# Swapping side chains on a nanobody against an HPt domain-containing protein

The target was an HPt domain-containing protein from Gammaproteobacteria.

Target sequence: MSDSTIVGDDEVPKWDIALEGLAKEAHRMKGGALNIDDFHRLALDNKIRFDDIMVTMFELCIHGEWQYIKDSTPVKITRETLDQLYVNARLQEKDLRGFTGEWRPVLRDSVATA

Starting nanobody, numbered sequentially along the chain: QVQLVETGGGLVQPGGSLRLSCTASGFTSGLPGMNWVRQAPGKGLEWLSSIFGSDDTTTYADSVKGRFTISRDNAKNTLYLQMNSLQPDDTAVYFCARGFHFRGRLRLHYWGQGTQVTVSS

In silico complex, binder last:
């Protein structure tokens, strides 16, 4: 069961929907891919933990809905990548220094028509 | 290699209590995004409780709220479920699982093997 959802999870807070919405709007307003500074600013402006935005962005990359790009090359983000970034269950900017690239949504016609 | 192992299940009388433990190995950075899920005989999976990474926010299904308490000890890589006021319909295999929200749904991608809890007179 490498990617399971469960019955009865409607009581779990669904913060990631709101956070992806903010990221999509930020992407639209900037007119281009977002970097770590953009996410930091997004967190400050919306009074959100940076951790929560970054977990959401990494999960979106793991599931193929967004891409992380460094030096014009897509870089694969895996579950192991994310698992290794936590320090004391936190994702802090100081621990993400190597992520100097940018994030963008993956556009799919089938997603738009579903 | 990530592994989750549940312990602490067993037979208990109605009204009794049990404490389940889930020991994680292969994680070096604490226990973000940890969950308890159960499966009663012949039933589907039922989410019970979550403890979310950065701020220890906890949530509970209505069916267990007030009776069950999730906690963790990041230094020991151990997740706990304290279960009180157990009733026969709490009989199930209990799993710990790690996962995060994706597109508004909790997605569980690491699972333990489960531990049996039986509540019977």
């Amino acid at each position: 069961m490498s990617d399971s959802t469960i019955v009865g999870d409607d009581e779990v807070p669904k913060w990631d929907i709101a956070l992806e919405g903010l990221a999509k709007e930020a992407h639209r307003m900037k007119g281009g891919a977002l970097n770590i500074d953009d996410f930091h600013r997004l967190a400050l402006d919306n009074k959100i933990r940076f951790d929560d935005i970054m977990v959401t962005m990494f999960e979106l990359c793991i599931h193929g809905e967004w891409q992380y790009i460094k030096d014009s090359t897509p870089v694969k983000i895996t579950r192991e990548t994310l698992d290794q970034l936590y320090v004391n269950a936190r994702l802090q900017e100081k621990d993400l220094r190597g992520f100097t690239g940018e994030w963008r949504p993956v556009l799919r016609d089938s997603v738009a028509t579903a | 290699q990530v592994q989750l192992v549940e312990t602490g299940g067993g037979l208990v009388q109605p009204g009794g209590s049990l404490r389940l433990s889930c020991t994680a190995s292969g994680f070096t950075s604490g226990l973000p995004g940890m969950n308890w899920v159960r499966q009663a005989p012949g039933k589907g999976l039922e989410w019970l409780s979550s403890i979310f990474g950065s701020d220890d926010t906890t949530t509970y299904a209505d069916s267990v709220k007030g009776r069950f308490t999730i906690s963790r000890d990041n230094a020991k890589n151990t997740l706990y479920l304290q279960m009180n006021s157990l009733q026969p319909d709490d009989t199930a295999v209990y799993f710990c699982a790690r996962g995060f929200h994706f597109r508004g749904r909790l997605r569980l991608h690491y699972w333990g093997q489960g531990t049996q809890v039986t509540v019977s007179s």

All structures and the effects of all swaps were computed predictions, not measurements.

## His101Pro

The binder's His101, in CDR3, lay against the target's Val12, Pro13 and Asp16 and hydrogen-bonded to the Pro13 backbone. With proline there, the binder was predicted to outperform the starting design, and it became the current lead.

Pro101 rested on target Pro13, Trp15 and Asp16. A compact, rigid ring probably suited this largely nonpolar patch well enough to outweigh the lost hydrogen bond.

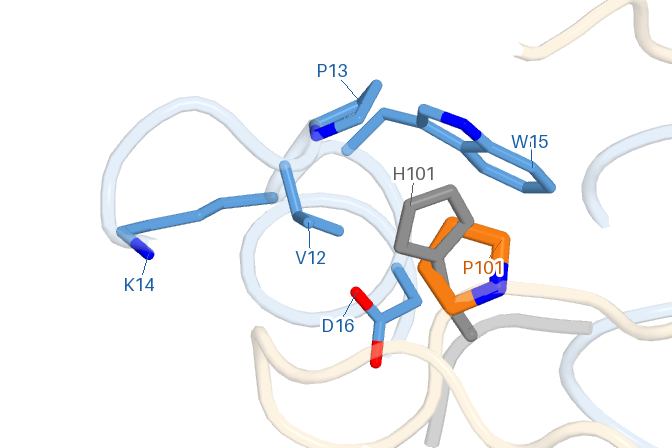
His101Pro beside target Val12, Pro13, Trp15 and Asp16, with the old side chain gray, the new one orange and target residues blue. In every panel, a dashed line is a polar contact in that particular model; the discussion ignores those that don't recur across predictions.

## Ser50Leu + Phe102Leu + Leu108Val

Ser50 in CDR2 had no consistent partner. In CDR3, Phe102 touched target Glu59, Leu60 and His63, while Leu108 paired backbones with target Ser4. Were the binder to take these swaps, its binding would be expected to improve, so all were carried forward.

Leu50 reached target Pro13 and Trp15, Leu102 kept the same partners, and Val108 paired with target Thr5 instead. Extra nonpolar burial may have helped, though no swap was tested alone.

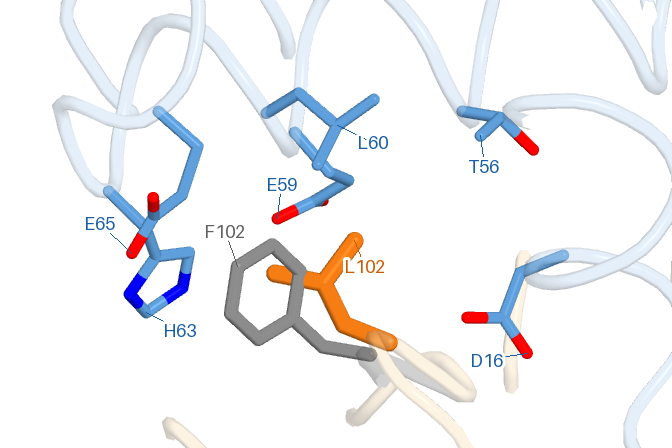
Phe102Leu beside target Glu59, Leu60 and His63.

## Ser54Leu + Leu102Arg + Arg103Val

Ser54 in CDR2 hydrogen-bonded to target Arg90. Leu102 lay on the target helix around Leu60, and its neighbor Arg103 formed salt bridges with target Glu20 and Glu65. The combination was a large predicted loss for binding.

The variant could not be placed reliably on the target. Valine cannot form those salt bridges, which may have contributed.

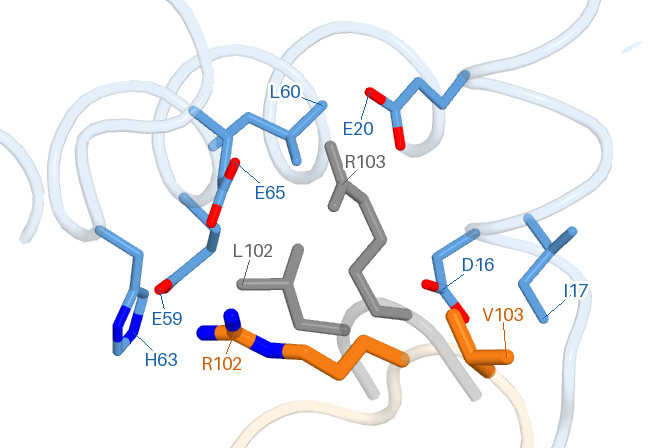
Leu102Arg + Arg103Val overlaid on the earlier pose, near target Glu20, Leu60 and Glu65.

## Ser54Asp + Thr57Tyr + Leu106Tyr

Ser54 touched target Arg90, while Thr57, also in CDR2, had no lasting contact. Leu106 in CDR3 paired backbones with target Val7 and nestled against Val7 and Val12. The modelled variant fell far short of the current lead.

Its position was uncertain. Tyrosine may have been too bulky for the space by the valines.

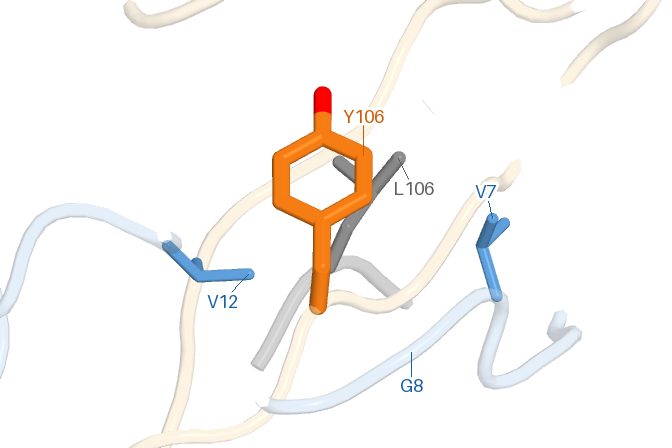
Leu106Tyr beside target Val7, Gly8 and Val12.

## Arg98Leu + Gly104Glu + Arg105Lys

Within CDR3, Arg98 formed a salt bridge with target Asp83, Gly104 grazed a target patch including Asp9 and Asp16, and Arg105 leaned on target Ile6. Adopting these swaps would sharply reduce predicted binding.

No dependable complex emerged. Removing a positive charge and adding a negative one, both near aspartates, plausibly worked against this acidic surface.

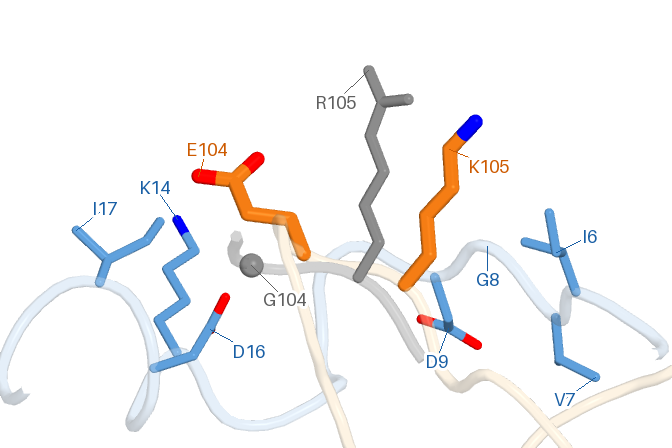
Gly104Glu + Arg105Lys beside target Ile6, Asp9 and Asp16.

## Asp55Thr + Phe100His + His109Glu

Asp55 in CDR2 formed a salt bridge with target Arg49. In CDR3, Phe100 covered target Val55 and Glu59, and His109 hydrogen-bonded to target Arg79. This set was a major setback for computed binding.

The binder's placement was unresolved. Losing the salt bridge while making position 100 more polar could explain the drop.

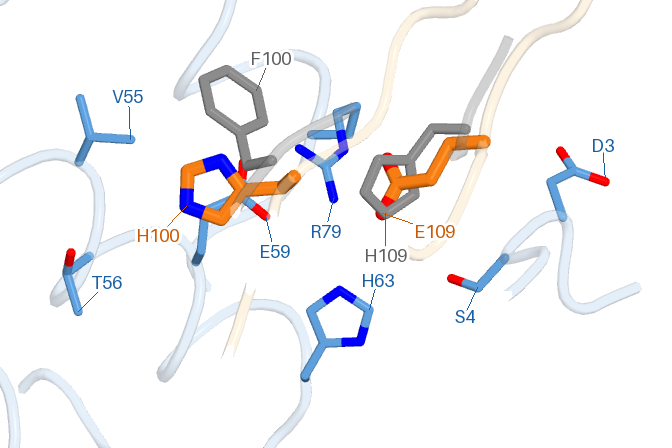
Phe100His + His109Glu overlaid on the earlier pose, near target Val55, Glu59 and Arg79.

## Ser29Trp + Ser54Glu + Thr57Gln

Ser29 in CDR1 hydrogen-bonded to the target backbone at Tyr86, Asn88 and Ala89. Ser54 met target Arg90, and Thr57 had no regular partner. The resulting binder was predicted to underperform the current lead.

Trp29 only brushed target Ala89, and Gln57 hardly reached target Asp52. Glu54 gained salt bridges with target Arg49 and Arg90, but sat near the target's like-charged Asp51. The new bridges apparently did not make up for that repulsion and the lost CDR1 hydrogen bonds.

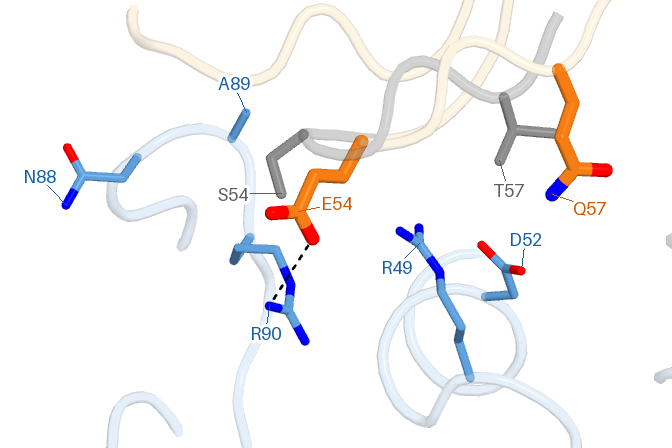
Ser54Glu + Thr57Gln beside target Arg49, Asp52 and Arg90.

## Pro101Arg + Leu102Phe + Val108Leu

In the current lead, Pro101 sat on target Val12 and Pro13, Leu102 lay by target Leu60, and Val108 paired with target Thr5. With these swaps, the expected result would be much weaker binding.

There was no trustworthy structure to inspect. Phe102 and Leu108 had been tolerated earlier, so suspicion fell on the long, charged arginine facing a nonpolar patch.

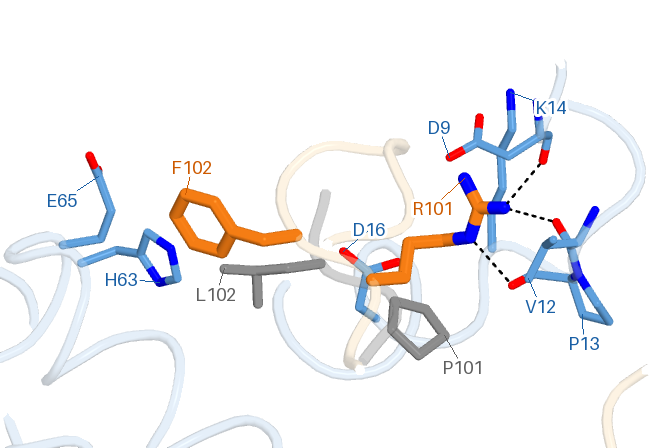
Pro101Arg + Leu102Phe beside target Val12, Pro13 and His63.

## Ser54Asp + Thr59Leu + Pro101Asn

Ser54 bonded to target Arg90, Thr59 in CDR2 touched target Pro13 and Trp15, and Pro101 met target Val12 and Pro13. These swaps amounted to a steep predicted loss.

The binding geometry was unclear. Changing both binder residues around target Pro13 may have disrupted a close fit.

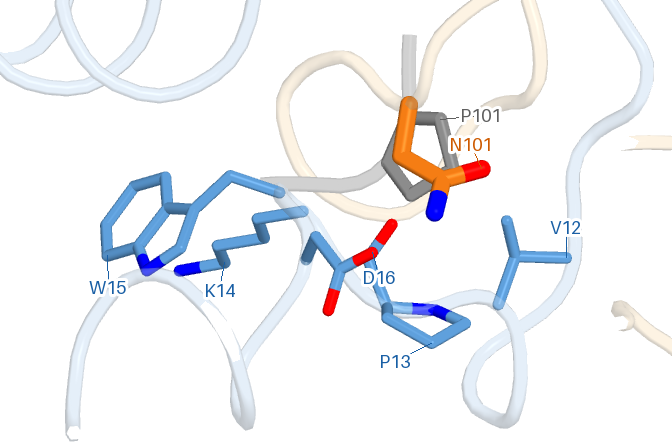
Pro101Asn beside target Val12, Pro13 and Trp15.

## Pro101Leu + Arg105Lys + His109Asp

Pro101 contacted target Val12 and Pro13, Arg105 touched target Ile6, and His109 bonded to target Arg79. In the prediction, this binder trailed the current lead by a wide margin.

Leu101 found target Pro13, Trp15 and Asp16, but Lys105 and Asp109 only skimmed the target. Aspartate may have been too short to engage target Arg79, despite its complementary charge.

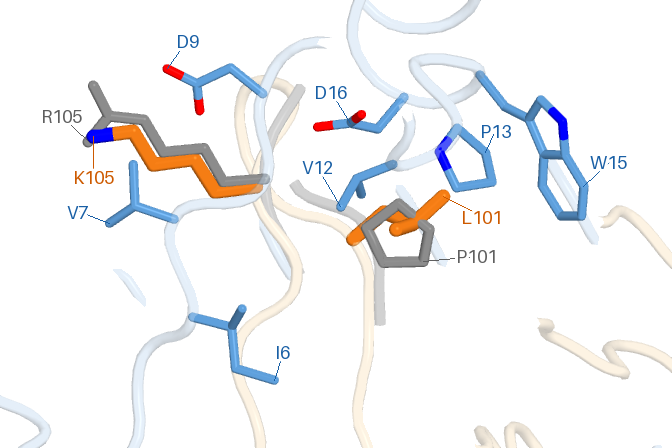
Pro101Leu + Arg105Lys beside target Ile6, Pro13, Trp15 and Asp16.

## Pro32Trp + Thr59Met + Pro101Leu

Pro32 in CDR1 rested on target Tyr86 and Ala89, while Thr59 and Pro101 both touched target Pro13. Were these swaps adopted, modelled binding would fall heavily.

No clear binding mode appeared. Replacing the prolines could have loosened their loops, and the larger side chains may have crowded the interface.

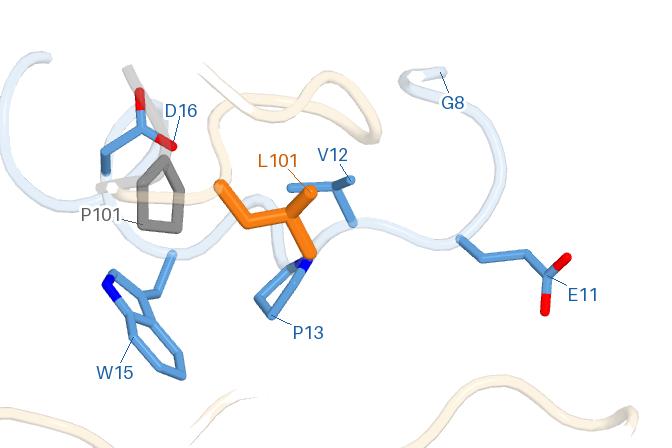
Pro101Leu overlaid on the earlier pose, near target Val12, Pro13 and Trp15.

## Asp55Gly + Thr57Ile + Pro101Gly

Asp55 paired with target Arg49, Thr57 lacked a stable contact, and Pro101 lay against target Val12 and Pro13. The trio was a severe loss for predicted binding.

The complex was too uncertain to interpret. The glycines removed contacting side chains and probably made both loops more flexible.

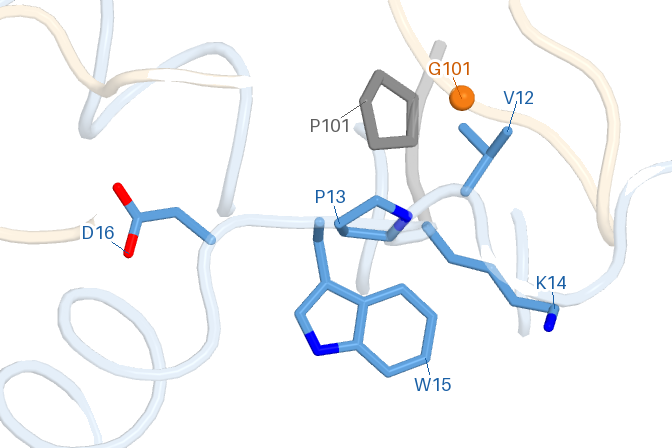
Pro101Gly beside target Val12, Pro13 and Trp15.

## Leu50Ser + Phe52Thr + Phe100Leu

In CDR2, Leu50 covered target Pro13 and Trp15, and Phe52 touched target Trp15, Asp52 and Val55. Phe100 met target Val55 and Glu59. The variant was computed to perform far below the current lead.

It had no convincing placement. Shrinking these side chains together likely stripped away much of the hydrophobic contact.

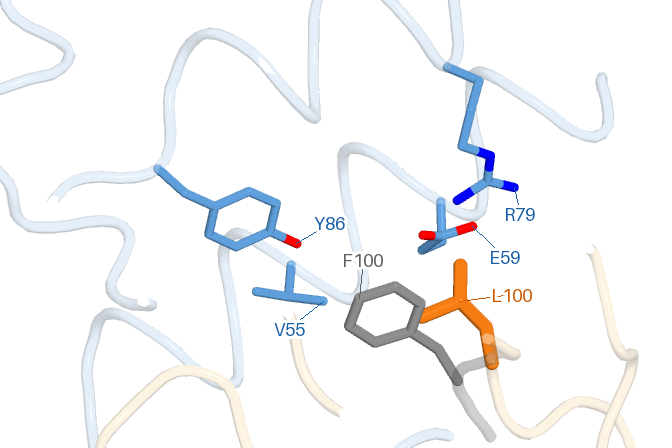
Phe100Leu overlaid on the earlier pose, near target Val55, Glu59 and Tyr86.

## Asp55Gln + Leu102Gln + Arg103His

Asp55 formed a salt bridge with target Arg49, as Arg103 did with target Glu20 and Glu65. Leu102 lay on target Glu59, Leu60 and His63. Taking on these swaps would be expected to weaken binding greatly.

Gln55 still touched target Arg49, and His103 kept a backbone hydrogen bond to target Asp16, but their salt bridges were gone. Gln102 lost its hold on the helix. Both charge pairing and nonpolar contact seemed to have suffered.

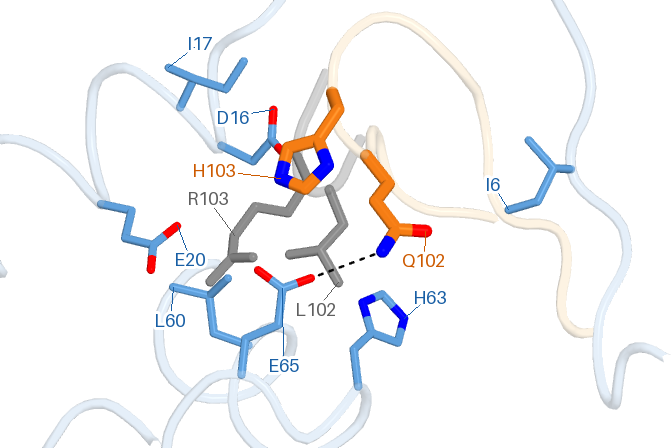
Leu102Gln + Arg103His beside target Asp16, Glu20, His63 and Glu65.

## Phe27Lys + Phe100Asn + His109Trp

Phe27 in CDR1 touched target Asp83, Phe100 lay on target Val55 and Glu59, and His109 bonded to target Arg79. The change carried a large predicted cost to binding.

The new contacts could not be established. As with histidine and leucine earlier, asparagine may have been a poor substitute for the broad, nonpolar ring at position 100.

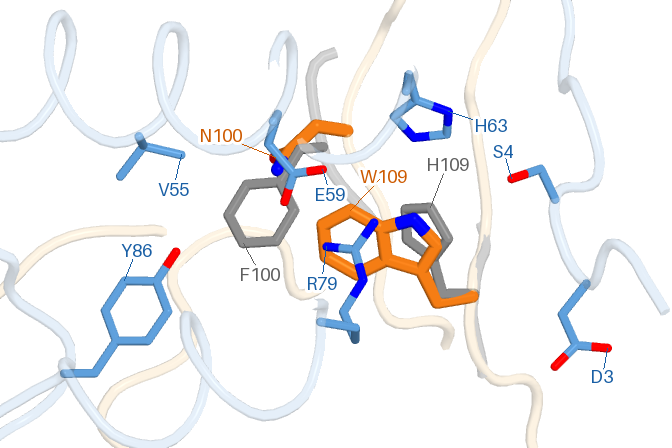
Phe100Asn + His109Trp overlaid on the earlier pose, near target Val55, Glu59 and Arg79.

## Asp55Glu + Leu102Ile + Arg103Leu

Asp55 paired with target Arg49, Leu102 sat by target Leu60, and Arg103 bridged to target Glu20 and Glu65. This binder was predicted to lag far behind the current lead.

Glu55 preserved its salt bridge, but Ile102 no longer reached target Leu60, and Leu103 retained only the backbone bond to target Asp16. That pointed toward the CDR3 pair as the likely cause, without separating them.

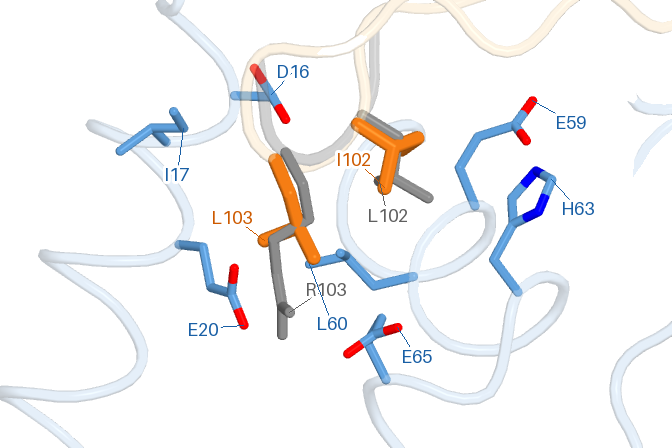
Leu102Ile + Arg103Leu beside target Asp16, Glu20, Leu60 and Glu65.

## Gly33Phe + Ser54Gly + His109Glu

Gly33 in CDR1 had no persistent contact, Ser54 hydrogen-bonded to target Arg90, and His109 to target Arg79. Were the binder to adopt these swaps, predicted binding would improve, so this variant became the current lead.

Phe33 settled against target Trp15, Val55 and Glu59, and the Gly54 backbone bonded to target Asp52. Glu109 formed a salt bridge with target Arg79 and a hydrogen bond with target His63, despite lying near the target's Glu59. Added burial and charge pairing may both have helped. His109Glu had also appeared in a set that fared far worse, so its own contribution remained uncertain.

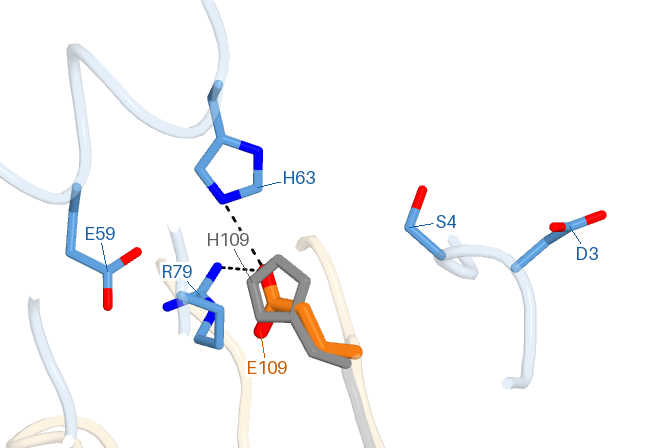
His109Glu beside target Glu59, His63 and Arg79.

## The final design

The best design carried Gly33Phe + Ser50Leu + Ser54Gly + His101Pro + Phe102Leu + Leu108Val + His109Glu. It was predicted to bind far better than the starting nanobody, with moderate confidence in the modelled interface.

Final sequence: QVQLVETGGGLVQPGGSLRLSCTASGFTSGLPFMNWVRQAPGKGLEWLSLIFGGDDTTTYADSVKGRFTISRDNAKNTLYLQMNSLQPDDTAVYFCARGFPLRGRLRVEYWGQGTQVTVSS

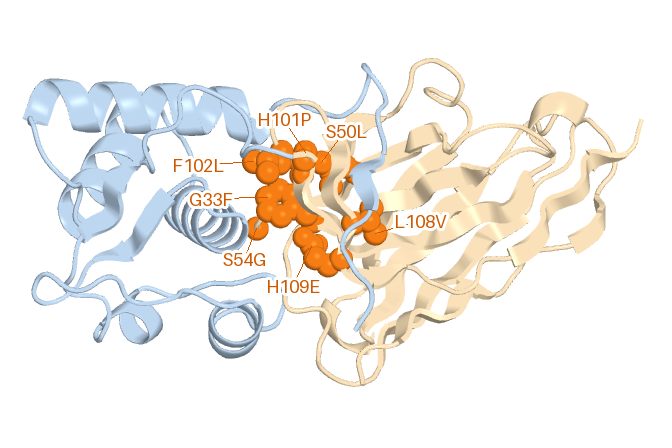
The final complex, with the target pale blue, the binder pale orange and side chains that differ from the start as orange spheres.

## What this target wants from a binder

The predictions favored nonpolar cover over the target's Pro13 and Trp15 and its helix from Val55 to His63, supplied by binder Phe33, Leu50, Phe52, Phe100 and Leu102. They also favored proline at binder position 101, the only swap tested alone. It had no steady contact in the final model, so its value may have lain in shaping the loop.

Around that core, the preferred design matched charges: binder Asp55 with target Arg49, binder Arg98 with target Asp83, binder Arg103 with target Glu65, and binder Glu109 with target Arg79. Aliphatic residues at binder positions 106 and 108 paired their backbones with the target's N-terminal strand, and position 54 stayed small.

The predictions disfavored combinations that replaced binder Pro101, Phe100 or Arg103, made position 102 polar, added acid at 104, or put bulky aromatics at 29, 32 or 106. Because those swaps came in groups, each is a reason for caution rather than an isolated effect.